# Designing a helical minibinder for a Novosphingobium host attachment protein

How does a binder grip a surface that offers little exposed hydrocarbon and a great deal of charge? At this site, a target helix presents a proline, a leucine and a glycine, bordered by arginines, glutamates and a lysine. A partner has to fit against the small nonpolar patch while accommodating polar groups that are otherwise comfortable in water.

The target is a host attachment protein from an unclassified Novosphingobium, and the sequence may represent just one domain of it.

Target sequence: MLLPHAAVVVIVDGHGWSLLRNGGNETEPELHALPLPELVEHNHGSGGRHGSSSGGTSAHQMREDAHAAAVADWLNRQVAGHKLEHIVVIATPRTLGELRRHYTPAVERALVGELAKNLLGRQPQEVLQALRAPLQ

The binder has 72 residues and faces the target with its first and third helices.

Starting binder sequence: SEAQRLMREIARFFKYLHKYSDDEVERNFPRIKRAYERLKKLPISAEDRETFGEMYAYFKEQYEERMRRRAQ

Structure prediction before any mutation:
């Protein structure tokens, strides 16, 4: 996967996230950490699931899904506000599936690629290596 | 290889799951379940086994939720 200049790499798992930006180009990428904004956790379940549900989703999973929704909401706002143009999302499979449920069409158009991996906490060089591997 | 073909099939369905109608998910779930059950029997890396296990678990949960909604 090739990263445009200024592309933002968003790395998410069930509990946390990180942001990197490519200060280089597609041929010579260079990822630098960005400060994390504070996420706004909202009642994404206010029109759906509530409280102590026994319907197959644990409280742990509900917190993780709420985290994914908050990250997606942040991405939606940044892209709508023209603060992000090109994004790559790297997330565990469940988190990635939940993120996708919340994307606007604008975010979907801004996606350069996705990677279903848990890379939170890895060094920028390791992230670049994962993005350069033969992937589909 | 057979494993790569099955992984691509499951990953593609997972990638577009949020865009599929309930009818489309219902029609395709048996095929993806069979693909995953076959994949489990093949020699694949521990990382791939974990990743596709999580993909299938999520997709199965989404399938069950959609079928429950349709029953109402």
């Amino acid at each position: 996967m090739l990263l445009p200049h200024a592309a933002v790499v968003v790395i998410v798992d069930g509990h946390g996230w990180s942001l990197l930006r490519n200060g280089g180009n597609e041929t010579e990428p260079e990822l630098h950490a960005l400060p994390l904004p504070e996420l706004v956790e909202h009642n994404h379940g206010s029109g759906g699931r509530h409280g102590s549900s026994s319907g197959g989703t644990s409280a742990h999973q509900m917190r993780e899904d709420a985290h994914a929704a908050a990250v997606a909401d942040w991405l939606n706002r940044q892209v709508a506000g023209h603060k992000l143009e090109h994004i790559v999302v790297i997330a565990t499979p469940r988190t990635l599936g939940e993120l996708r449920r919340h994307y606007t069409p604008a975010v979907e158009r801004a996606l350069v690629g996705e990677l279903a991996k848990n890379l939170l906490g890895r060094q920028p060089q390791e992230v670049l290596q994962a993005l350069r591997a033969p992937l589909q | 290889s057979e494993a790569q073909r099955l992984m691509r099939e499951i990953a593609r369905f997972f990638k577009y799951l949020h865009k599929y109608s309930d009818d489309e998910v219902e029609r395709n779930f048996p095929r993806i379940k069979r693909a995953y059950e076959r994949l489990k029997k093949l020699p694949i890396s521990a990382e791939d086994r974990e990743t596709f296990g999580e993909m299938y678990a999520y997709f199965k949960e989404q399938y069950e939720e959609r079928m429950r909604r349709r029953a109402q």

Every structure described here is a computed model, and every binding outcome is a prediction drawn from such models, not a measurement. Each variant is made from, and compared with, the best design so far, called the reference. All changes are in the binder.

## Charged side chains on helices 3 and 1

Q: How does p.Glu47Met, in helix 3, compare with the starting design?

A: It gives a predicted loss. Binder Glu47 forms a salt bridge with target Lys117, whereas methionine only grazes that lysine. Methionine has similar reach but no charge, so the missing ion pair is the likely cost. The starting design remains the reference.

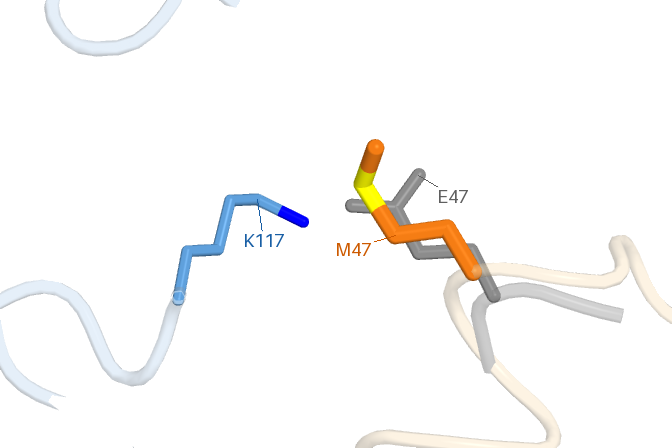
The change p.Glu47Met beside target Lys117, with the old side chain in gray, the new one in orange and target residues in blue. These views use one predicted model apiece and draw its polar contacts as dashes; the text goes by what most predictions agree on, which may be fewer bonds.

Q: What does p.Lys15Arg do in helix 1?

A: The prediction is essentially unchanged. Binder Lys15 rests against target Arg100. Arginine keeps that contact and adds a salt bridge to target Glu114, but it also brings its positive charge close to Arg100. Attraction and repulsion may cancel, and Lys15 stays.

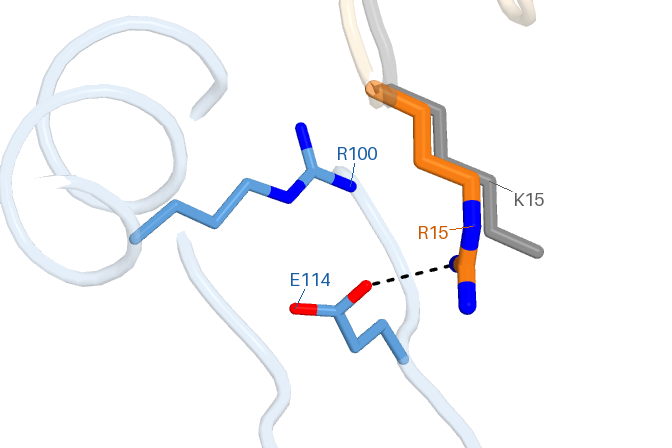
The change p.Lys15Arg with target Arg100 and Glu114.

## Facing target Pro93

Q: What follows from p.Thr51Trp in helix 3?

A: The calculation strongly disfavors it. Binder Thr51 lies just within reach of target Pro93 and Ala116, and with tryptophan the binder can no longer be placed reliably on the target. A plausible reading is that the gap is too narrow for an indole ring: a light contact need not mean spare room. Thr51 is kept.

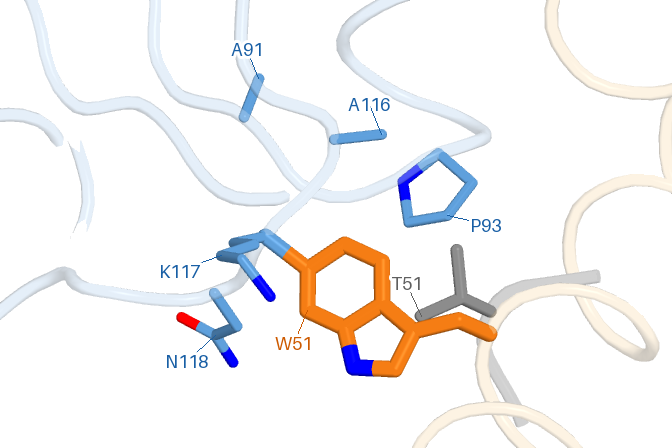
The change p.Thr51Trp near target Pro93, Ala116 and Lys117.

Q: How does p.Phe14Ala, in helix 1, fare?

A: It makes no appreciable predicted difference. Binder Phe14 lies against target Pro93, Leu96 and Gly97, while alanine gives up those contacts and merely brushes target Arg100. The phenyl ring apparently contributes less than its position suggests, perhaps because it also covers polar groups that it cannot satisfy. The reference keeps Phe14.

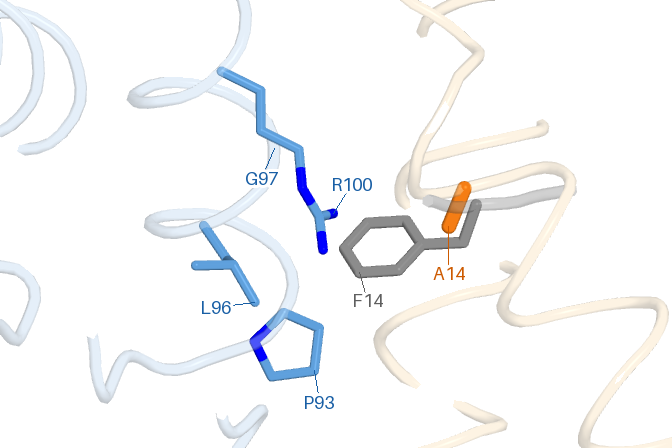
The change p.Phe14Ala with target Pro93, Leu96, Gly97 and Arg100.

Q: And p.Phe14Arg, at the same position?

A: The predicted loss is large. In place of the ring's contacts with target Pro93, Leu96 and Gly97, the model offers no dependable binding arrangement. Since alanine is tolerated, removal of the ring is unlikely to be the cause. More probably, a long cation is unwelcome on a nonpolar patch beside target Arg100. The change is dropped.

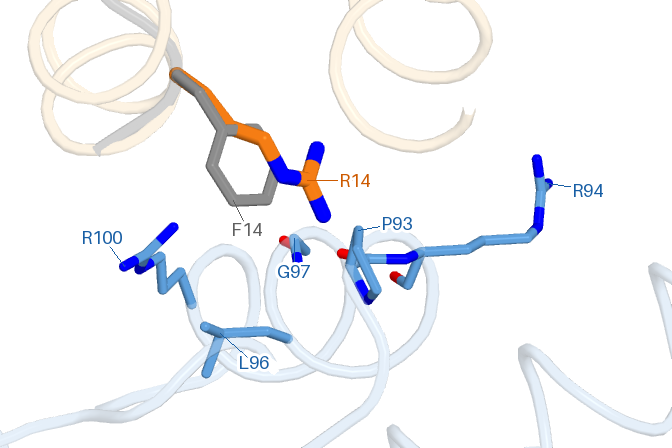
The change p.Phe14Arg, overlaid on the reference pose, with target Pro93, Leu96, Gly97 and Arg100.

## Around target Arg94 and Glu98

Q: What is the outcome of p.Tyr58His in helix 3?

A: This variant is heavily disfavored by the calculation. Binder Tyr58 spreads across target Arg94, Gly97 and Glu98 and hydrogen bonds to Glu98. With histidine, the docking becomes uncertain. Glycine leaves a flat spot on a helix that suits a broad ring, and the smaller imidazole may be unable both to cover it and to reach the glutamate. Tyr58 remains.

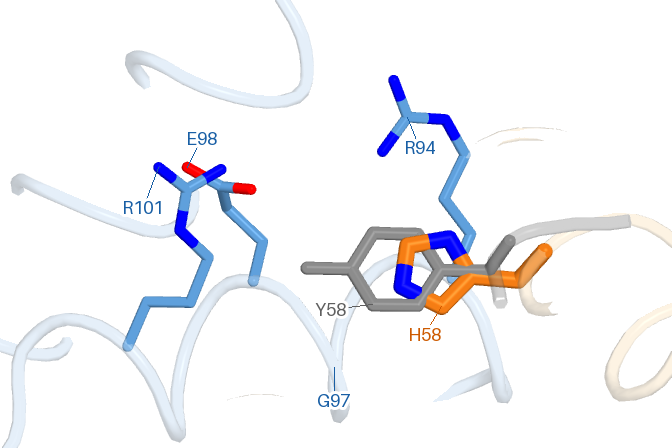
The change p.Tyr58His with target Arg94, Gly97 and Glu98.

Q: One helical turn along, what comes of p.Glu61Trp?

A: A predicted loss results. Binder Glu61 makes a salt bridge with target Arg94. Tryptophan instead leans on that arginine and hydrogen bonds to target Thr57 and the backbone of Gly55. These contacts with a glycine-rich, probably flexible loop seem not to repay the lost charge pairing, so Glu61 is retained.

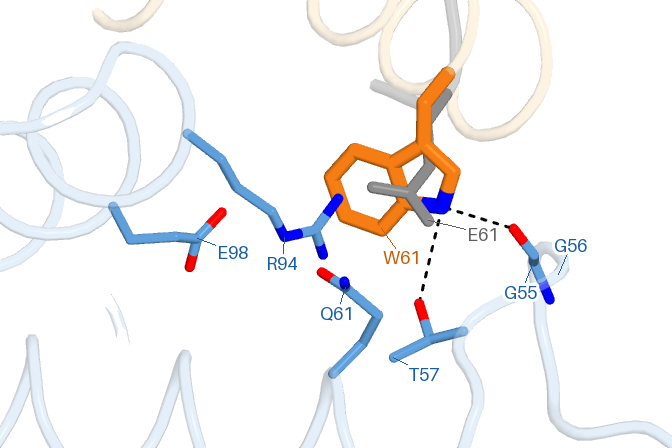
The change p.Glu61Trp with target Gly55, Thr57 and Arg94.

## Between target Pro93 and Arg100

Q: Where does p.Phe14His leave the design?

A: It brings a predicted gain. Like phenylalanine, binder His14 sits against target Pro93 and Leu96, although the Gly97 contact goes. It adds a hydrogen bond to the backbone of Pro93, and both its side chain and its backbone hydrogen bond to target Arg100.

An imidazole is flat, usually neutral, and able to donate and accept hydrogen bonds. That could explain why it suits this partly polar spot better than phenylalanine, alanine or arginine. The His14 variant becomes the reference.

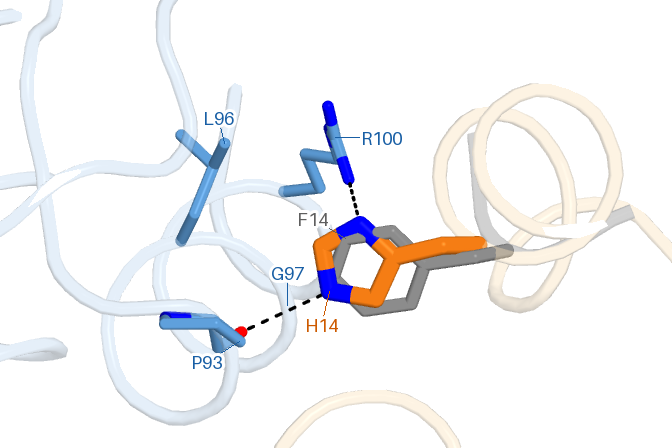
The change p.Phe14His with target Pro93, Leu96, Gly97 and Arg100.

## Near target Gln136 and Glu114

Q: With His14 in place, how does p.Phe52Lys in helix 3 perform?

A: The calculation favors it. Binder Phe52 has no persistent contact with the target, and lysine only skims Gln136, the last residue of the target sequence. So faint a contact does not explain the gain, though a polar side chain may simply suit this peripheral position better. The reference now carries His14 and Lys52.

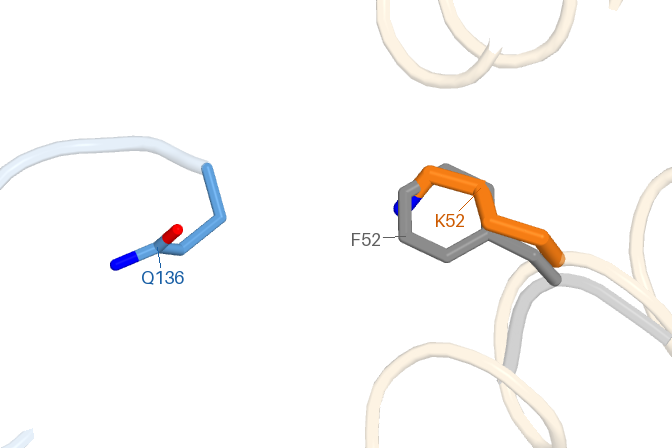
The change p.Phe52Lys near target Gln136.

Q: What does p.Lys15Arg do on this background?

A: Again there is neither a clear predicted gain nor a clear loss. Arginine preserves the lysine's contact with target Arg100 and pairs with target Glu114, while placing like charges close together. The same trade appears to apply with histidine next door, and Lys15 stays.

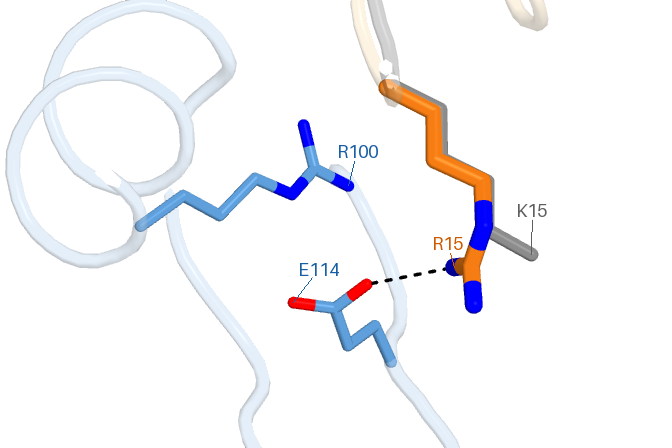
The change p.Lys15Arg with target Arg100 and Glu114.

## Either side of target Gly97

Q: How is p.Tyr58Lys judged?

A: It produces a large predicted loss. The tyrosine's contacts with target Arg94, Gly97 and Glu98 give way to a complex that cannot be modeled with confidence. Lysine could in principle pair with Glu98, but it has no flat face and would bring positive charge near Arg94. Together with the histidine result, this suggests that the position needs tyrosine's breadth, its hydroxyl, or both. Tyr58 is kept.

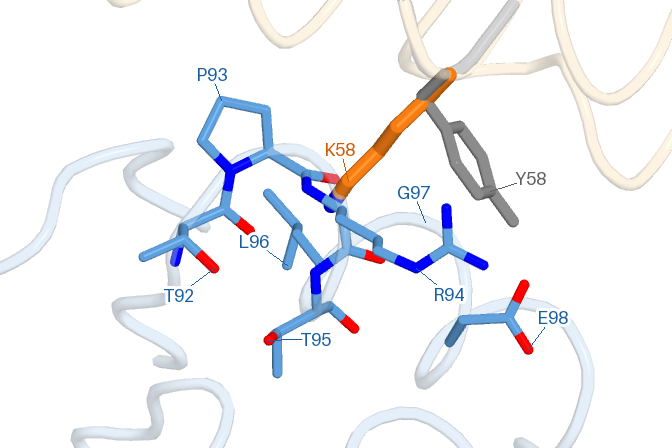
The change p.Tyr58Lys, overlaid on the reference pose, with target Arg94, Gly97 and Glu98.

Q: What happens with p.His14Phe, which restores the original residue while keeping Lys52?

A: The reversal is strongly disfavored. Phenylalanine again covers target Pro93, Leu96 and Gly97, but the hydrogen bonds to Arg100 and the Pro93 backbone disappear. This supports the inference that polar bonding gives histidine its advantage, and it shows that Lys52 is no substitute in the prediction. His14 remains.

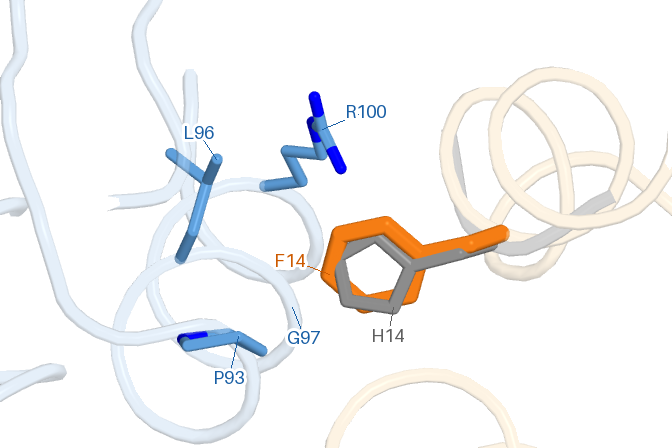
The change p.His14Phe with target Pro93, Leu96, Gly97 and Arg100.

## Along the face of helix 3

Q: What is the effect of p.Glu47Leu?

A: The calculation returns a large loss. Leucine makes only glancing contact with target Lys117, where glutamate forms a salt bridge. Elsewhere, binder His18 loses its contact with target Arg101, hinting that the binder shifts. Both nonpolar replacements at position 47 are disfavored, which points to a role for the charge. Glu47 stays.

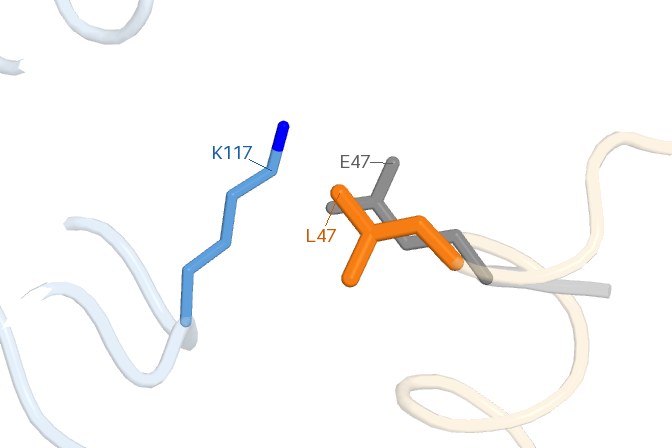
The change p.Glu47Leu beside target Lys117.

Q: How does p.Glu54Phe compare with the reference?

A: It is disfavored by the calculation. Binder Glu54 lies against target Pro93, and phenylalanine does the same without gaining another partner. Aromatic rings often stack well on proline, so the contacts leave this loss unexplained. The reference keeps Glu54.

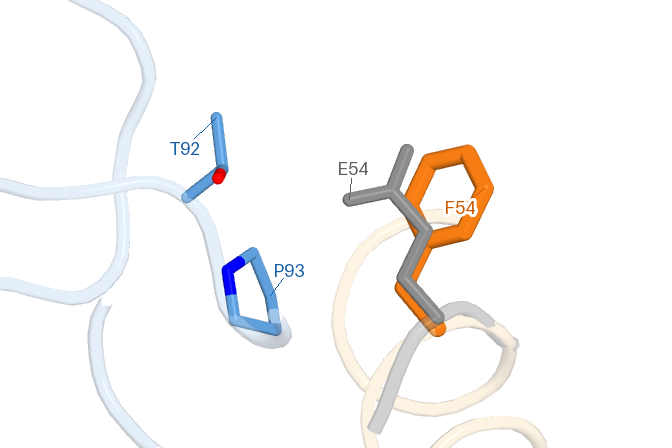
The change p.Glu54Phe with target Thr92 and Pro93.

Q: What does the model make of p.Gln62Tyr?

A: The result is a predicted loss. Binder Gln62 is in marginal contact with target Glu98, while tyrosine finds no lasting partner. The larger ring seems to add bulk without adding interface, though so small a difference in contacts gives no firm explanation. Gln62 is retained.

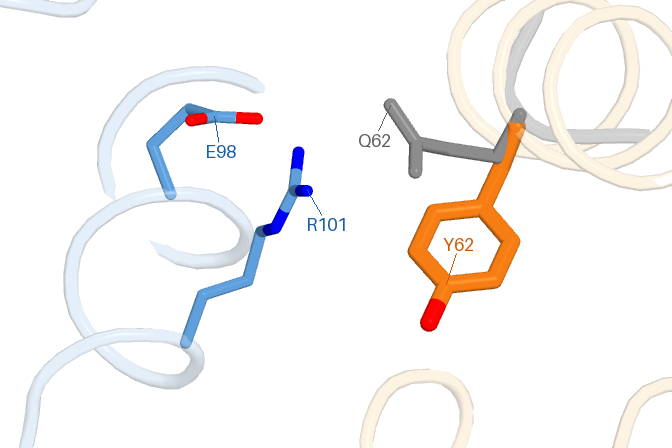
The change p.Gln62Tyr near target Glu98 and Arg101.

## Beside target Arg100 and Arg101

Q: What comes of p.His18Gly in helix 1?

A: A large loss is predicted. Binder His18 nestles against target Arg100 and Arg101, whereas glycine maintains no contact. The hydrogen bond from the backbone of binder His14 to Arg100 also vanishes. His18 may help hold that arginine in position, and glycine may also loosen the helix; this variant cannot separate the two effects. His18 stays.

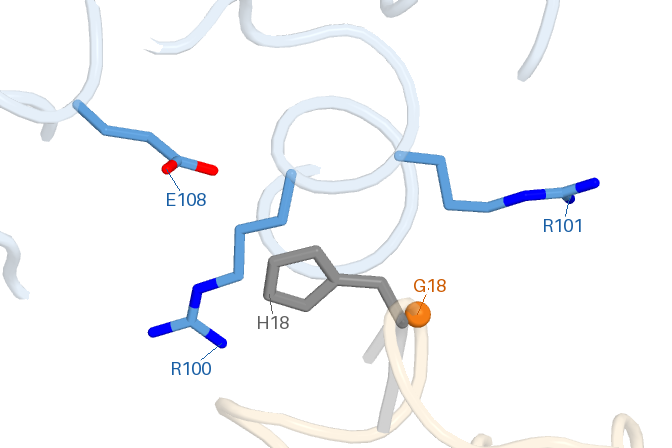
The change p.His18Gly with target Arg100, Arg101 and Glu108.

## Toward target Gln136

Q: How does p.Lys52Arg fare?

A: The calculation rates it about level with the reference. Arginine hydrogen bonds to the backbone of target Gln136, which lysine scarcely reaches. A bond to a presumably mobile chain end may be worth little, and either basic residue appears to serve. Lys52 is kept.

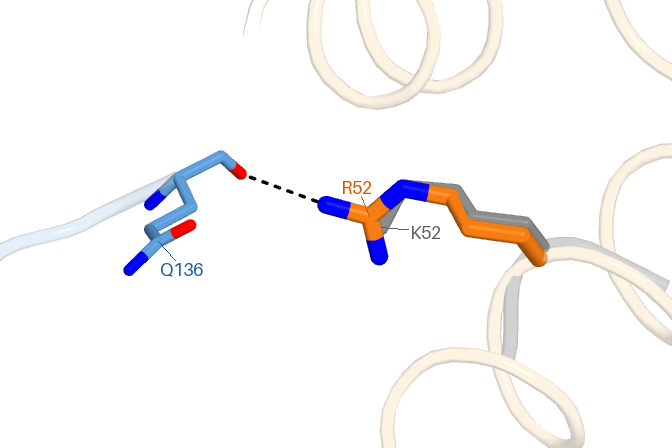
The change p.Lys52Arg near target Gln136.

## The interface as a whole

The best design carries p.Phe14His/p.Phe52Lys. It shows a large predicted gain over the starting design, and its interface is modeled with confidence.

Final binder sequence: SEAQRLMREIARFHKYLHKYSDDEVERNFPRIKRAYERLKKLPISAEDRETKGEMYAYFKEQYEERMRRRAQ

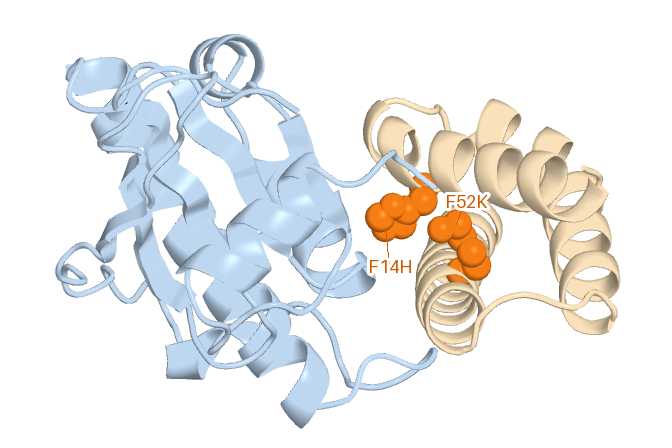
The final complex, with the target in pale blue, the binder in pale orange and the side chains that differ from the start as orange spheres.

Q: What does this target want from a binder?

A: The predictions favor rings that combine flat contact with polar character, set against the target helix from Pro93 to Arg101. Binder position 14 does best with histidine, which covers Pro93 and Leu96 while hydrogen bonding to Arg100 and the Pro93 backbone. His18 lies against Arg100 and Arg101, and Tyr58 spans Gly97 and bonds to Glu98.

Around these rings, the calculation favors acidic side chains at binder positions 47 and 61, opposite target Lys117 and Arg94. It accepts lysine or arginine at position 15 and prefers a basic residue to phenylalanine at position 52. The model also pairs binder Lys19 with target Glu108, Met55 with Pro93 and Arg68 with Gly55, but no variant tests those contacts.

The predictions argue against arginine at binder position 14, glycine at 18, histidine or lysine at 58, and nonpolar replacements for the salt-bridging glutamates. Added aromatic bulk is disfavored at positions 51, 54, 61 and 62. On this surface, the modeled preference is for well-placed polar groups over extra hydrophobic area.